A methionine on an exposed strand is the most distinctive residue of this site, offering a binder both a backbone to pair with and a nonpolar side chain to lean against. It belongs to the target, a HicB-like antitoxin domain-containing protein from Clostridia. Beside the strand, the target's helices present a mixture of hydrophobic and acidic side chains.

Target sequence: MYESNYIFPAIIEYLGEKDYNVSFVDLNIMTYGQSLAEAFDMAEDALKLEIFDLYSDKLEIPKATDVKDITVKEGQTLILVKVKLMDILKEYDNKAVKKTLTIPSWLDKLGDEHKVNYSQILQEALKEKFKVN

The starting design is an 81-residue minibinder that meets the target with three strands and a helix.

Starting sequence: MKKVIGVKAYIKRIEPLEGGKIEVEFRVRVRLRDVETGEEDNVLATIELVVLEKDFSRIAIQLFEEAEKRAKEEVEELLRQ

The predicted pose of the binder on its target:
């Protein structure tokens, strides 16, 4: 079962010359940035992709280590990175699925006469119903 | 026609090999934009590079750049088909 939100601790380490290393405590992933702000952005990007990969492969997502159990060394900064599964899926899971539907004949004829994109109308209606973009 | 408008890599895994080498597995997000519609999407690539472990810290940034370059080239080749 997958959660709707994930929070994972990451460690940012300044390496000099504007380089910041980012590593995650519970995930074997790392990235870098050339500023603290970029390092934060890269941490979020890396976590999104790792969660997407695990989700897509139907693999277990590790439990995050409690902040109190993490040792932060001199020169390191502990950050917490939060991502939402739905945001990840909207960004990366763009595969279409086929749905077979039945509508009254008079609506079908009307839609055909006006060359309506039924798939687009359905998508817009679902987004409005669930208040998503 | 879709064009590559961005690439970002992260290291997903480092695996030790014989001879003091490591295999570094990169996951690379390749962002595309449809030039006609302006719509954007992502293609995900995996790039594996082998280097000497003793060199890794010194060349890590170059490895990220190489992974991004290779991922971009792979995606661009697919787009031409």
């Amino acid at each position: 079962m997958y959660e709707s939100n994930y929070i994972f601790p990451a460690i940012i380490e300044y390496l000099g010359e504007k380089d910041y290393n980012v590593s995650f405590v519970d995930l074997n992933i790392m990235t870098y940035g050339q500023s603290l702000a970029e390092a934060f952005d890269m941490a979020e990007d890396a976590l999104k992709l790792e969660i997407f990969d695990l989700y897509s492969d139907k693999l277990e997502i590790p439990k995050a280590t409690d902040v109190k159990d993490i040792t932060v060394k001199e020169g390191q900064t502990l950050i917490l990175v939060k991502v939402k599964l739905m945001d990840i899926l909207k960004e990366y899971d763009n595969k279409a699925v086929k749905k077979t539907l039945t509508i009254p004949s008079w609506l079908d004829k009307l839609g055909d006469e006006h060359k309506v994109n039924y798939s687009q109308i359905l998508q817009e209606a679902l987004k409005e119903k669930f208040k998503v973009n | 026609m879709k064009k590559v408008i961005g690439v970002k890599a992260y290291i997903k895994r480092i695996e030790p090999l014989e001879g003091g080498k490591i295999e570094v597995e990169f996951r690379v997000r390749v962002r595309l934009r449809d030039v006609e519609t302006g719509e954007e999407d992502n293609v995900l690539a995996t790039i594996e590079l082998v280097v000497l472990e003793k060199d890794f810290s010194r060349i890590a940034i170059q490895l990220f750049e190489e992974a991004e370059k290779r991922a971009k080239e792979e995606v661009e080749e697919l787009l031409r088909q």

All structures and binding effects described here are computed, and would need to be confirmed by experiment. Each step changes the current lead, meaning the best design so far, and is compared with it.

## Step 1: Position 61

Ile61, on the binder's helix, rests against target Tyr32. What happens if we change isoleucine 61 to valine?

Prediction: The variant is predicted to bind about as tightly, and the starting design remains the current lead. Valine still reaches target Tyr32, so the extra carbon of isoleucine seems dispensable.

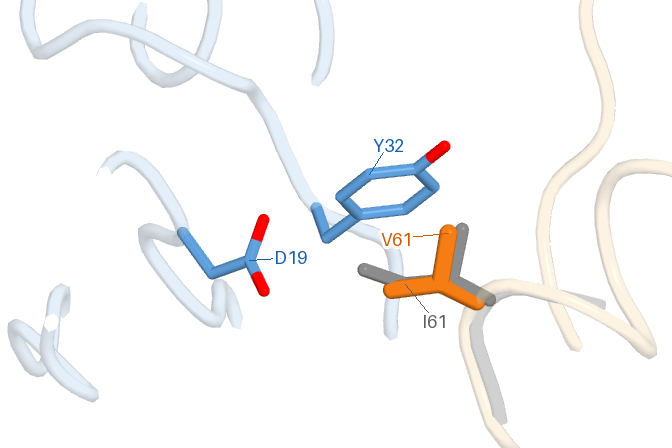
Isoleucine 61 (gray) to valine (orange), with target Asp19 and Tyr32 in blue. Throughout, dashed lines are the polar contacts of just the one model drawn; some don't hold up in repeat predictions, and the text doesn't count them.

## Step 2: Position 61 again

What about a longer, more flexible side chain against target Tyr32, changing binder isoleucine 61 to methionine?

Prediction: Computed stability is essentially unchanged, so Ile61 stays. Methionine touches target Asp19 as well as Tyr32, while elsewhere a packing contact appears and a hydrogen bond disappears. The position seems to accept several nonpolar shapes.

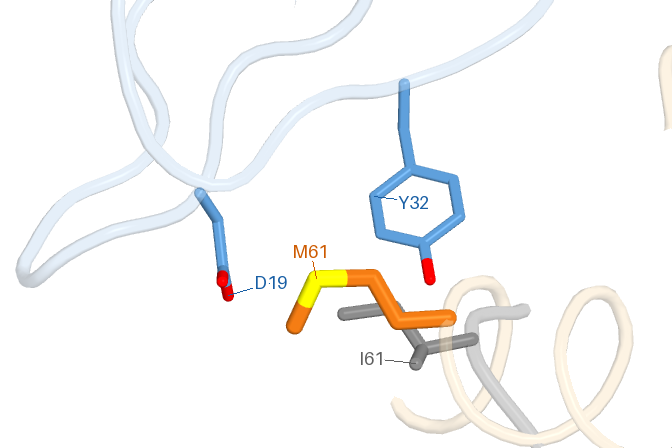
Isoleucine 61 to methionine, beside target Asp19 and Tyr32.

## Step 3: Positions 11 and 27

On the binder's first strand, Ile11 lies against target Met30, and their backbones share a hydrogen bond. On the second, Arg27 forms a salt bridge with target Asp53. What follows from changing isoleucine 11 to glutamate and arginine 27 to asparagine?

Prediction: The pair is predicted to destabilize the complex greatly and is dropped. No reliable binding arrangement emerges. A charge beside methionine and the loss of a salt bridge could both cost something, but their effects cannot be separated.

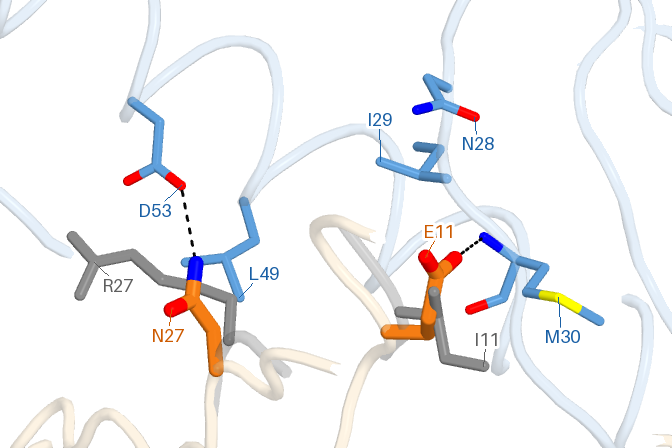
Isoleucine 11 to glutamate and arginine 27 to asparagine, with target residues including Met30 and Asp53.

## Step 4: Position 10

Tyr10, on the binder's first strand, nestles among target Ile29, Ala46 and Leu49 and hydrogen bonds to Glu50 and Asp53. How does changing tyrosine 10 to arginine fare?

Prediction: This variant is predicted to bind more weakly, so Tyr10 stays. The binder can no longer be placed with confidence. Although acids are nearby, the nonpolar part of this site probably suits a ring better than a charged chain.

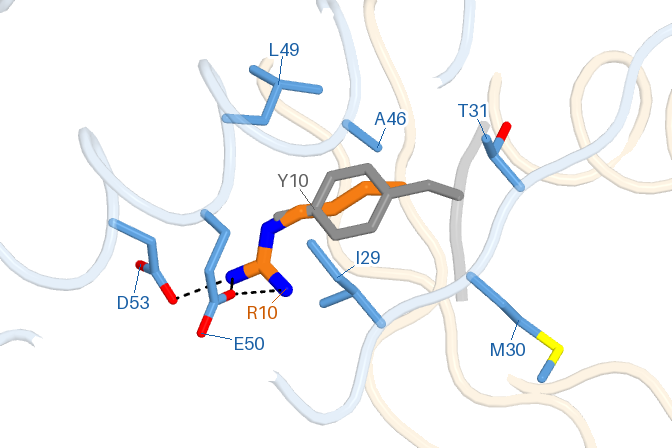
Tyrosine 10 to arginine, among target Ile29, Ala46, Leu49, Glu50 and Asp53.

## Step 5: Position 11

Binder Ile11 meets target Met30 through both backbone and side chain. What if we change isoleucine 11 to tryptophan?

Prediction: The change is predicted to destabilize the complex and is set aside. The binding geometry becomes uncertain, perhaps because the bulky rings are hard to fit where two strands pair.

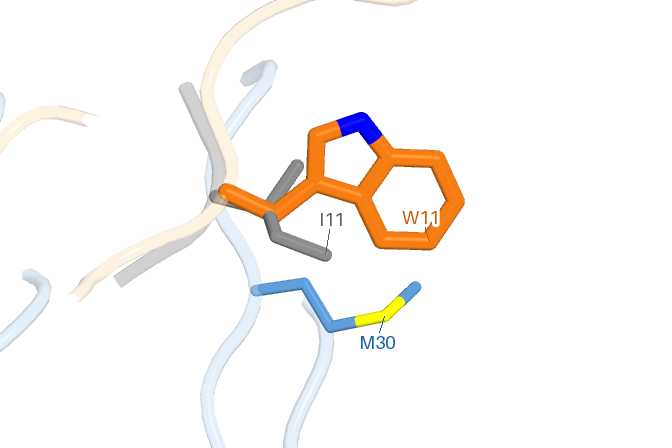
Isoleucine 11 to tryptophan, next to target Met30.

## Step 6: Position 42

Asn42, on the binder's third strand, hydrogen bonds to the backbone of target Glu91 and touches Tyr92. What does changing asparagine 42 to tryptophan do?

Prediction: The variant is predicted to bind more tightly and becomes the current lead. Trp42 gives up the hydrogen bond and lies against target Tyr92 and Lys95. The binder also shifts: its Lys8 pairs with target Glu38, and its Tyr10 trades hydrogen bonds for contact with target Thr31 and Met42. The broad ring may help, but so may the shift.

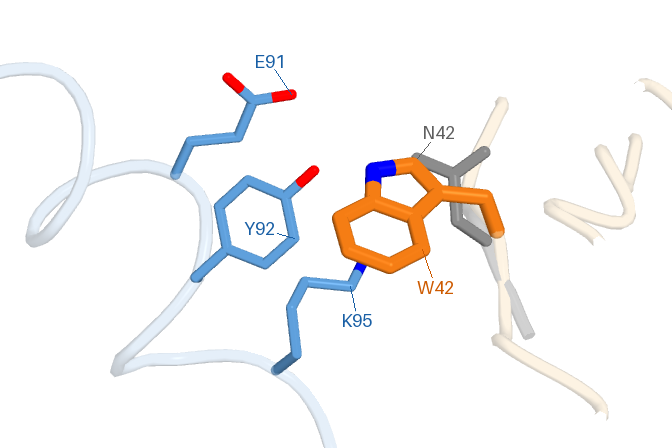
Asparagine 42 to tryptophan near target Glu91, Tyr92 and Lys95, with the earlier binder overlaid on the new placement.

## Step 7: Position 60

Ala60, on the binder's helix, has no consistent contact with the target. What comes of changing alanine 60 to arginine?

Prediction: This is predicted to stabilize the complex greatly, and Arg60 joins Trp42 in the current lead. The arginine forms a salt bridge with target Asp19 and both touches and hydrogen bonds to Asn21. The binder shifts again, with its Lys8 switching to target Asp45 and its Phe56 meeting target Met30. The likely explanation is reach: a long, positive side chain engages polar groups too distant for alanine.

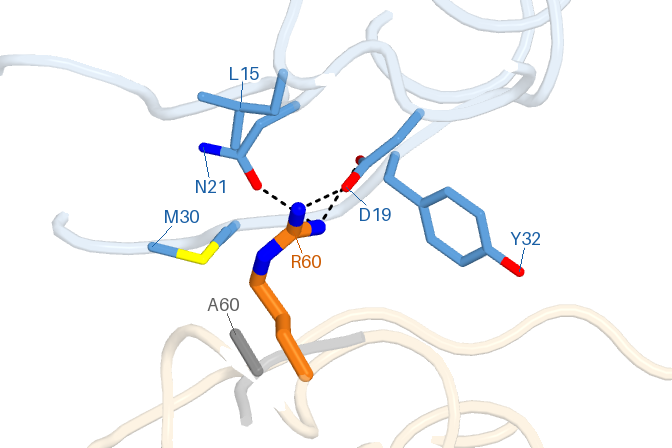
Alanine 60 to arginine, with target Leu15, Asp19, Asn21, Met30 and Tyr32.

## Step 8: Position 10 again

Binder Tyr10 now touches target Ile29, Ala46 and Leu49 and hydrogen bonds to Glu50. What if we change tyrosine 10 to lysine?

Prediction: The design is predicted to bind more weakly, and tyrosine is retained. Lysine reaches target Ala46 and Leu49 but loses Ile29 and the hydrogen bond, while binder Lys8 loses its salt bridge. Like arginine, lysine seems unable to fill this space as the ring does.

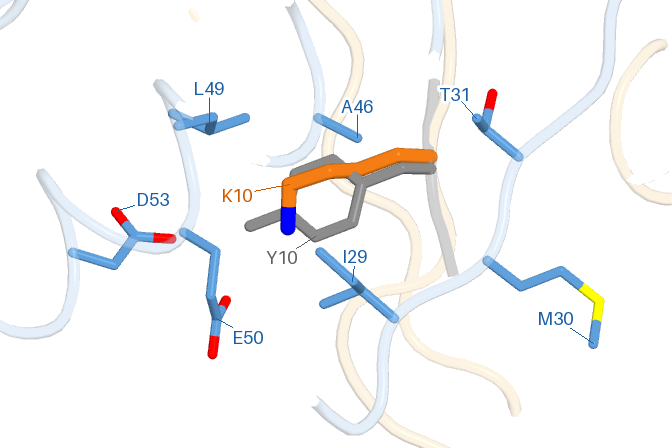
Tyrosine 10 to lysine, among target Ile29, Ala46, Leu49 and Glu50.

## Step 9: Back to position 61

Binder Ile61 now sits against target Asp19 and Tyr32. How does the complex respond to changing isoleucine 61 to glutamine?

Prediction: Glutamine is predicted to destabilize the complex and is not kept. It preserves both contacts and even adds a hydrogen bond to the backbone of target Lys18, so contacts alone do not explain the result. Since valine and methionine are tolerated, the cost may lie in removing water from a polar amide.

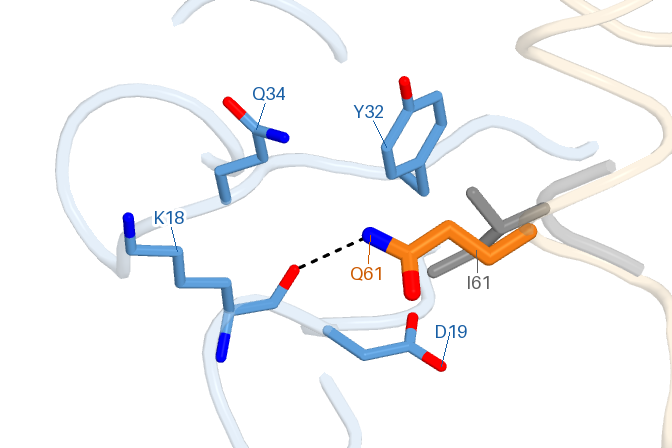
Isoleucine 61 to glutamine, with target Lys18, Asp19, Tyr32 and Gln34.

## Step 10: Position 41

Asp41, on the binder's third strand, only grazes target Asn94. What is the effect of changing aspartate 41 to serine?

Prediction: Expected binding is about the same, and the current lead stands. Serine makes no lasting target contact, which suggests that this position is peripheral.

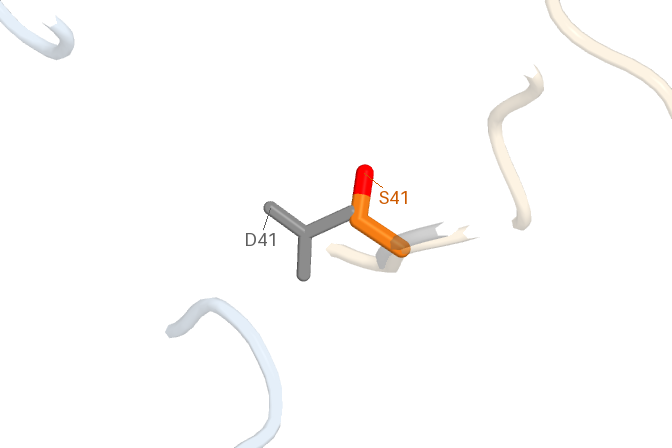
Aspartate 41 to serine, with the earlier binder overlaid on the new placement and no target residue near enough to show.

## Step 11: Position 29

Arg29, on the binder's second strand, forms a salt bridge with target Glu91 and leans on Tyr92. What happens on changing arginine 29 to methionine?

Prediction: The complex is predicted to be about as stable, so Arg29 stays. Methionine touches target Leu49 and Tyr92, and this nonpolar packing may offset the missing salt bridge.

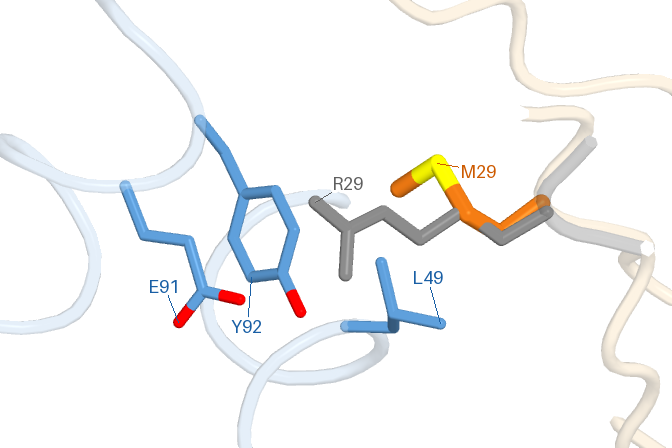
Arginine 29 to methionine, beside target Leu49, Glu91 and Tyr92.

## Step 12: Position 29 again

Starting from the same contacts with target Glu91 and Tyr92, what about changing binder arginine 29 to histidine?

Prediction: This variant is also predicted to bind about as tightly, and is not adopted. Histidine likewise meets target Leu49 and Tyr92, reinforcing the impression that this salt bridge is replaceable.

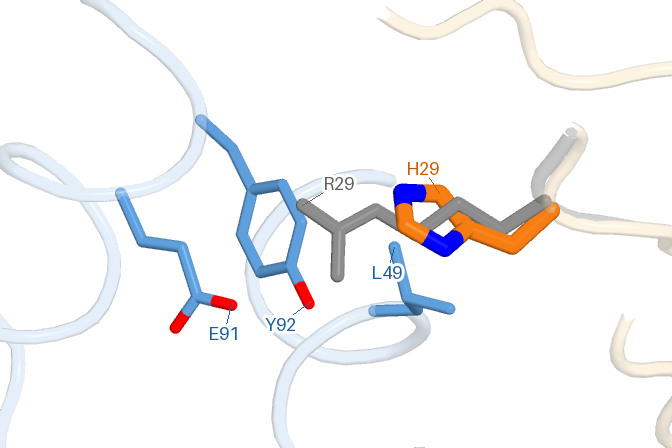
Arginine 29 to histidine, beside target Leu49, Glu91 and Tyr92.

## Step 13: Positions 42 and 78

Binder Trp42 now touches only target Tyr92, while Leu78, on the binder's helix, has no regular target partner. What if we change tryptophan 42 to asparagine and leucine 78 to glutamate?

Prediction: Together they are predicted to stabilize the complex, and both enter the current lead. Asn42 regains its hydrogen bond to the backbone of target Glu91, and Glu78 makes no steady contact. Binder Arg31 also pairs with target Glu91, and binder Arg27 reaches target Leu49. Neither change can be credited alone, especially as tryptophan is favored in the setting of step 6.

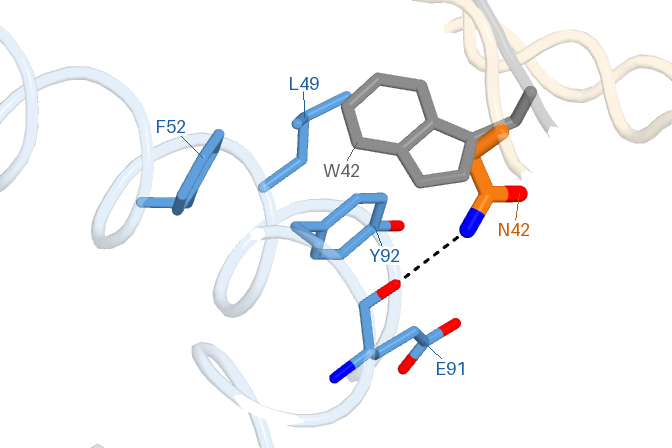
Tryptophan 42 to asparagine, with target Leu49, Phe52, Glu91 and Tyr92.

## Step 14: Positions 12 and 60

Lys12, on the binder's first strand, forms salt bridges with target Glu50 and Asp53, while binder Arg60 engages target Asp19 and Asn21. What results from changing lysine 12 to tyrosine and arginine 60 to asparagine?

Prediction: The variant is predicted to bind far more weakly and is discarded. It has no dependable modelled position on the target. Removing positive charges from two acidic patches is a plausible cause, though each change's share is unknown.

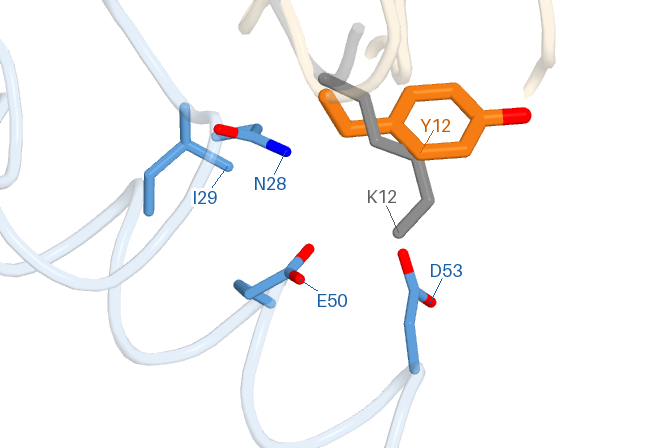
Lysine 12 to tyrosine, with target Asn28, Ile29, Glu50 and Asp53.

## Step 15: Back to position 11

Binder Ile11 still pairs with and rests on target Met30. How does changing isoleucine 11 to leucine turn out?

Prediction: Computed stability is much the same, so Ile11 remains. Leucine keeps both interactions with target Met30, although neighboring contacts rearrange. Similar size and nonpolar character appear sufficient.

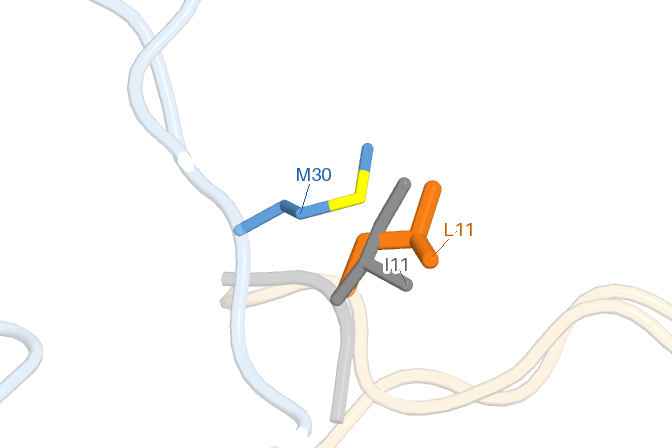
Isoleucine 11 to leucine, next to target Met30.

## Step 16: Position 31

Arg31, on the binder's second strand, has a salt bridge with target Glu91. What follows from changing arginine 31 to isoleucine?

Prediction: The design is predicted to bind more tightly and becomes the current lead. Ile31 has no persistent target contact, but target Asp45 gains a salt bridge with binder Arg29 and packing with binder Lys8. The benefit is probably indirect: isoleucine suits strands, and removing a neighboring positive charge may let Arg29 settle differently.

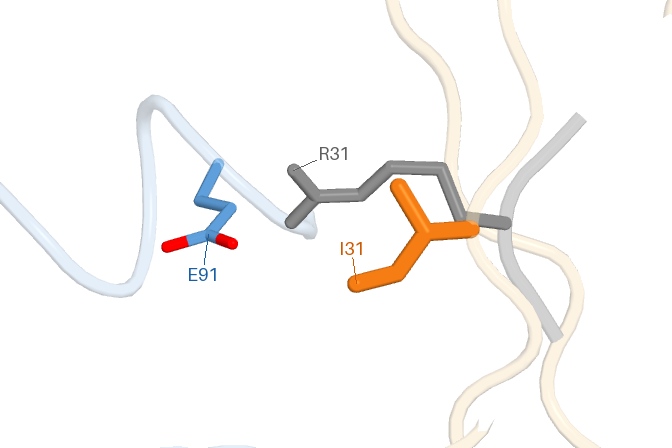
Arginine 31 to isoleucine, with target Glu91.

## Step 17: Position 11 again

With binder Ile11 still alongside target Met30, what if we change isoleucine 11 to glutamine?

Prediction: The change is predicted to destabilize the complex and is left out. Glutamine keeps the backbone hydrogen bond and the packing, but binder Lys12 and Arg60 lose packing against target Glu50 and Asn21, respectively. A polar amide is probably a poorer neighbor for methionine than isoleucine or leucine is.

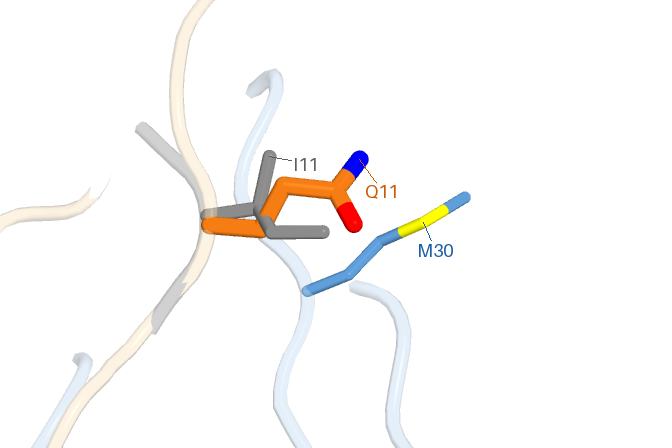
Isoleucine 11 to glutamine, next to target Met30.

## Step 18: Position 12

Binder Lys12 lies against target Glu50 and forms salt bridges with it and Asp53. What does changing lysine 12 to glutamate do?

Prediction: This variant is predicted to bind far more weakly, so Lys12 stays. Glutamate puts a negative charge close to both target acids, most likely turning attraction into repulsion.

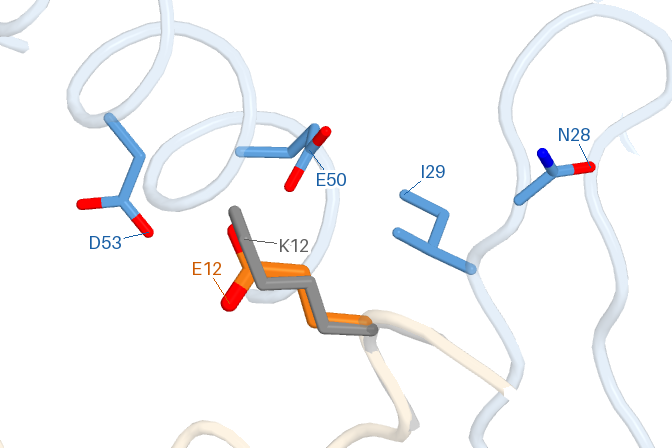
Lysine 12 to glutamate, with target Asn28, Ile29, Glu50 and Asp53.

## Step 19: Back to position 60

Binder Arg60 has a salt bridge with target Asp19, plus packing and a hydrogen bond with Asn21. How does changing arginine 60 to histidine fare?

Prediction: Histidine is predicted to destabilize the complex, and Arg60 is retained. At this position only a hydrogen bond to target Asp19 remains. Being shorter and mostly uncharged, histidine seems unable to serve both partners.

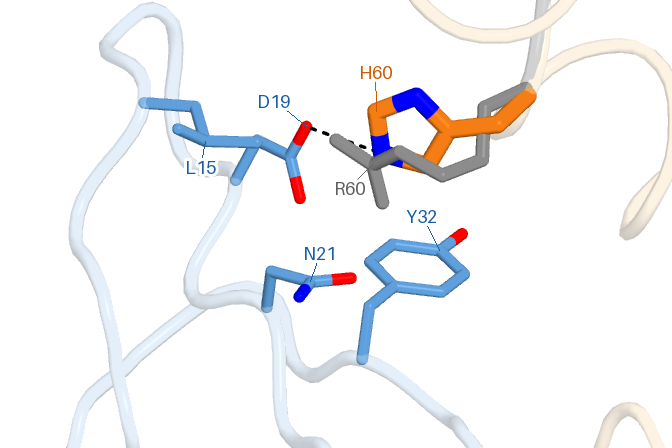
Arginine 60 to histidine, with target Leu15, Asp19, Asn21 and Tyr32.

## What the predictions favor

The best design is the current lead from step 16, which is predicted to bind far more tightly than the start. It carries alanine 60 to arginine, leucine 78 to glutamate and arginine 31 to isoleucine.

Final sequence: MKKVIGVKAYIKRIEPLEGGKIEVEFRVRVILRDVETGEEDNVLATIELVVLEKDFSRIRIQLFEEAEKRAKEEVEEELRQ

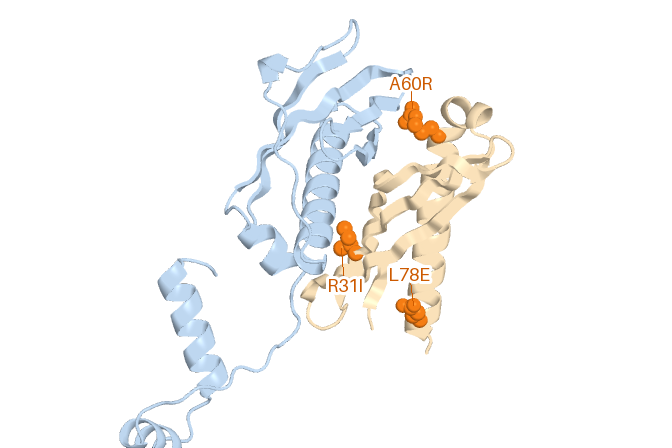
The whole final complex, with the target pale blue, the binder pale orange and the side chains that differ from the start as orange spheres.

At the center, the predictions favor a binder strand that pairs with target Met30 and carries a medium-sized nonpolar residue, isoleucine or leucine, at position 11. Next to it, they favor Tyr10 against target Ile29, Ala46 and Leu49. Binder position 61 is best kept nonpolar against target Tyr32. Binder Leu44 and Phe64 add further modelled packing, though no step tests them.

Around this core, the predictions favor long, positive side chains that reach the target's acids, above all binder Lys12 at target Glu50 and Asp53, and binder Arg60 at target Asp19 and its neighbor Asn21. Salt bridges to target Glu91 appear individually less important, since binder position 29 accepts methionine or histidine and position 31 does better with isoleucine.

In the binder, the predictions argue against an acid at position 12, alanine or histidine at 60, lysine or arginine at 10, tryptophan or glutamine at 11, and glutamine at 61, even though it offers an extra hydrogen bond.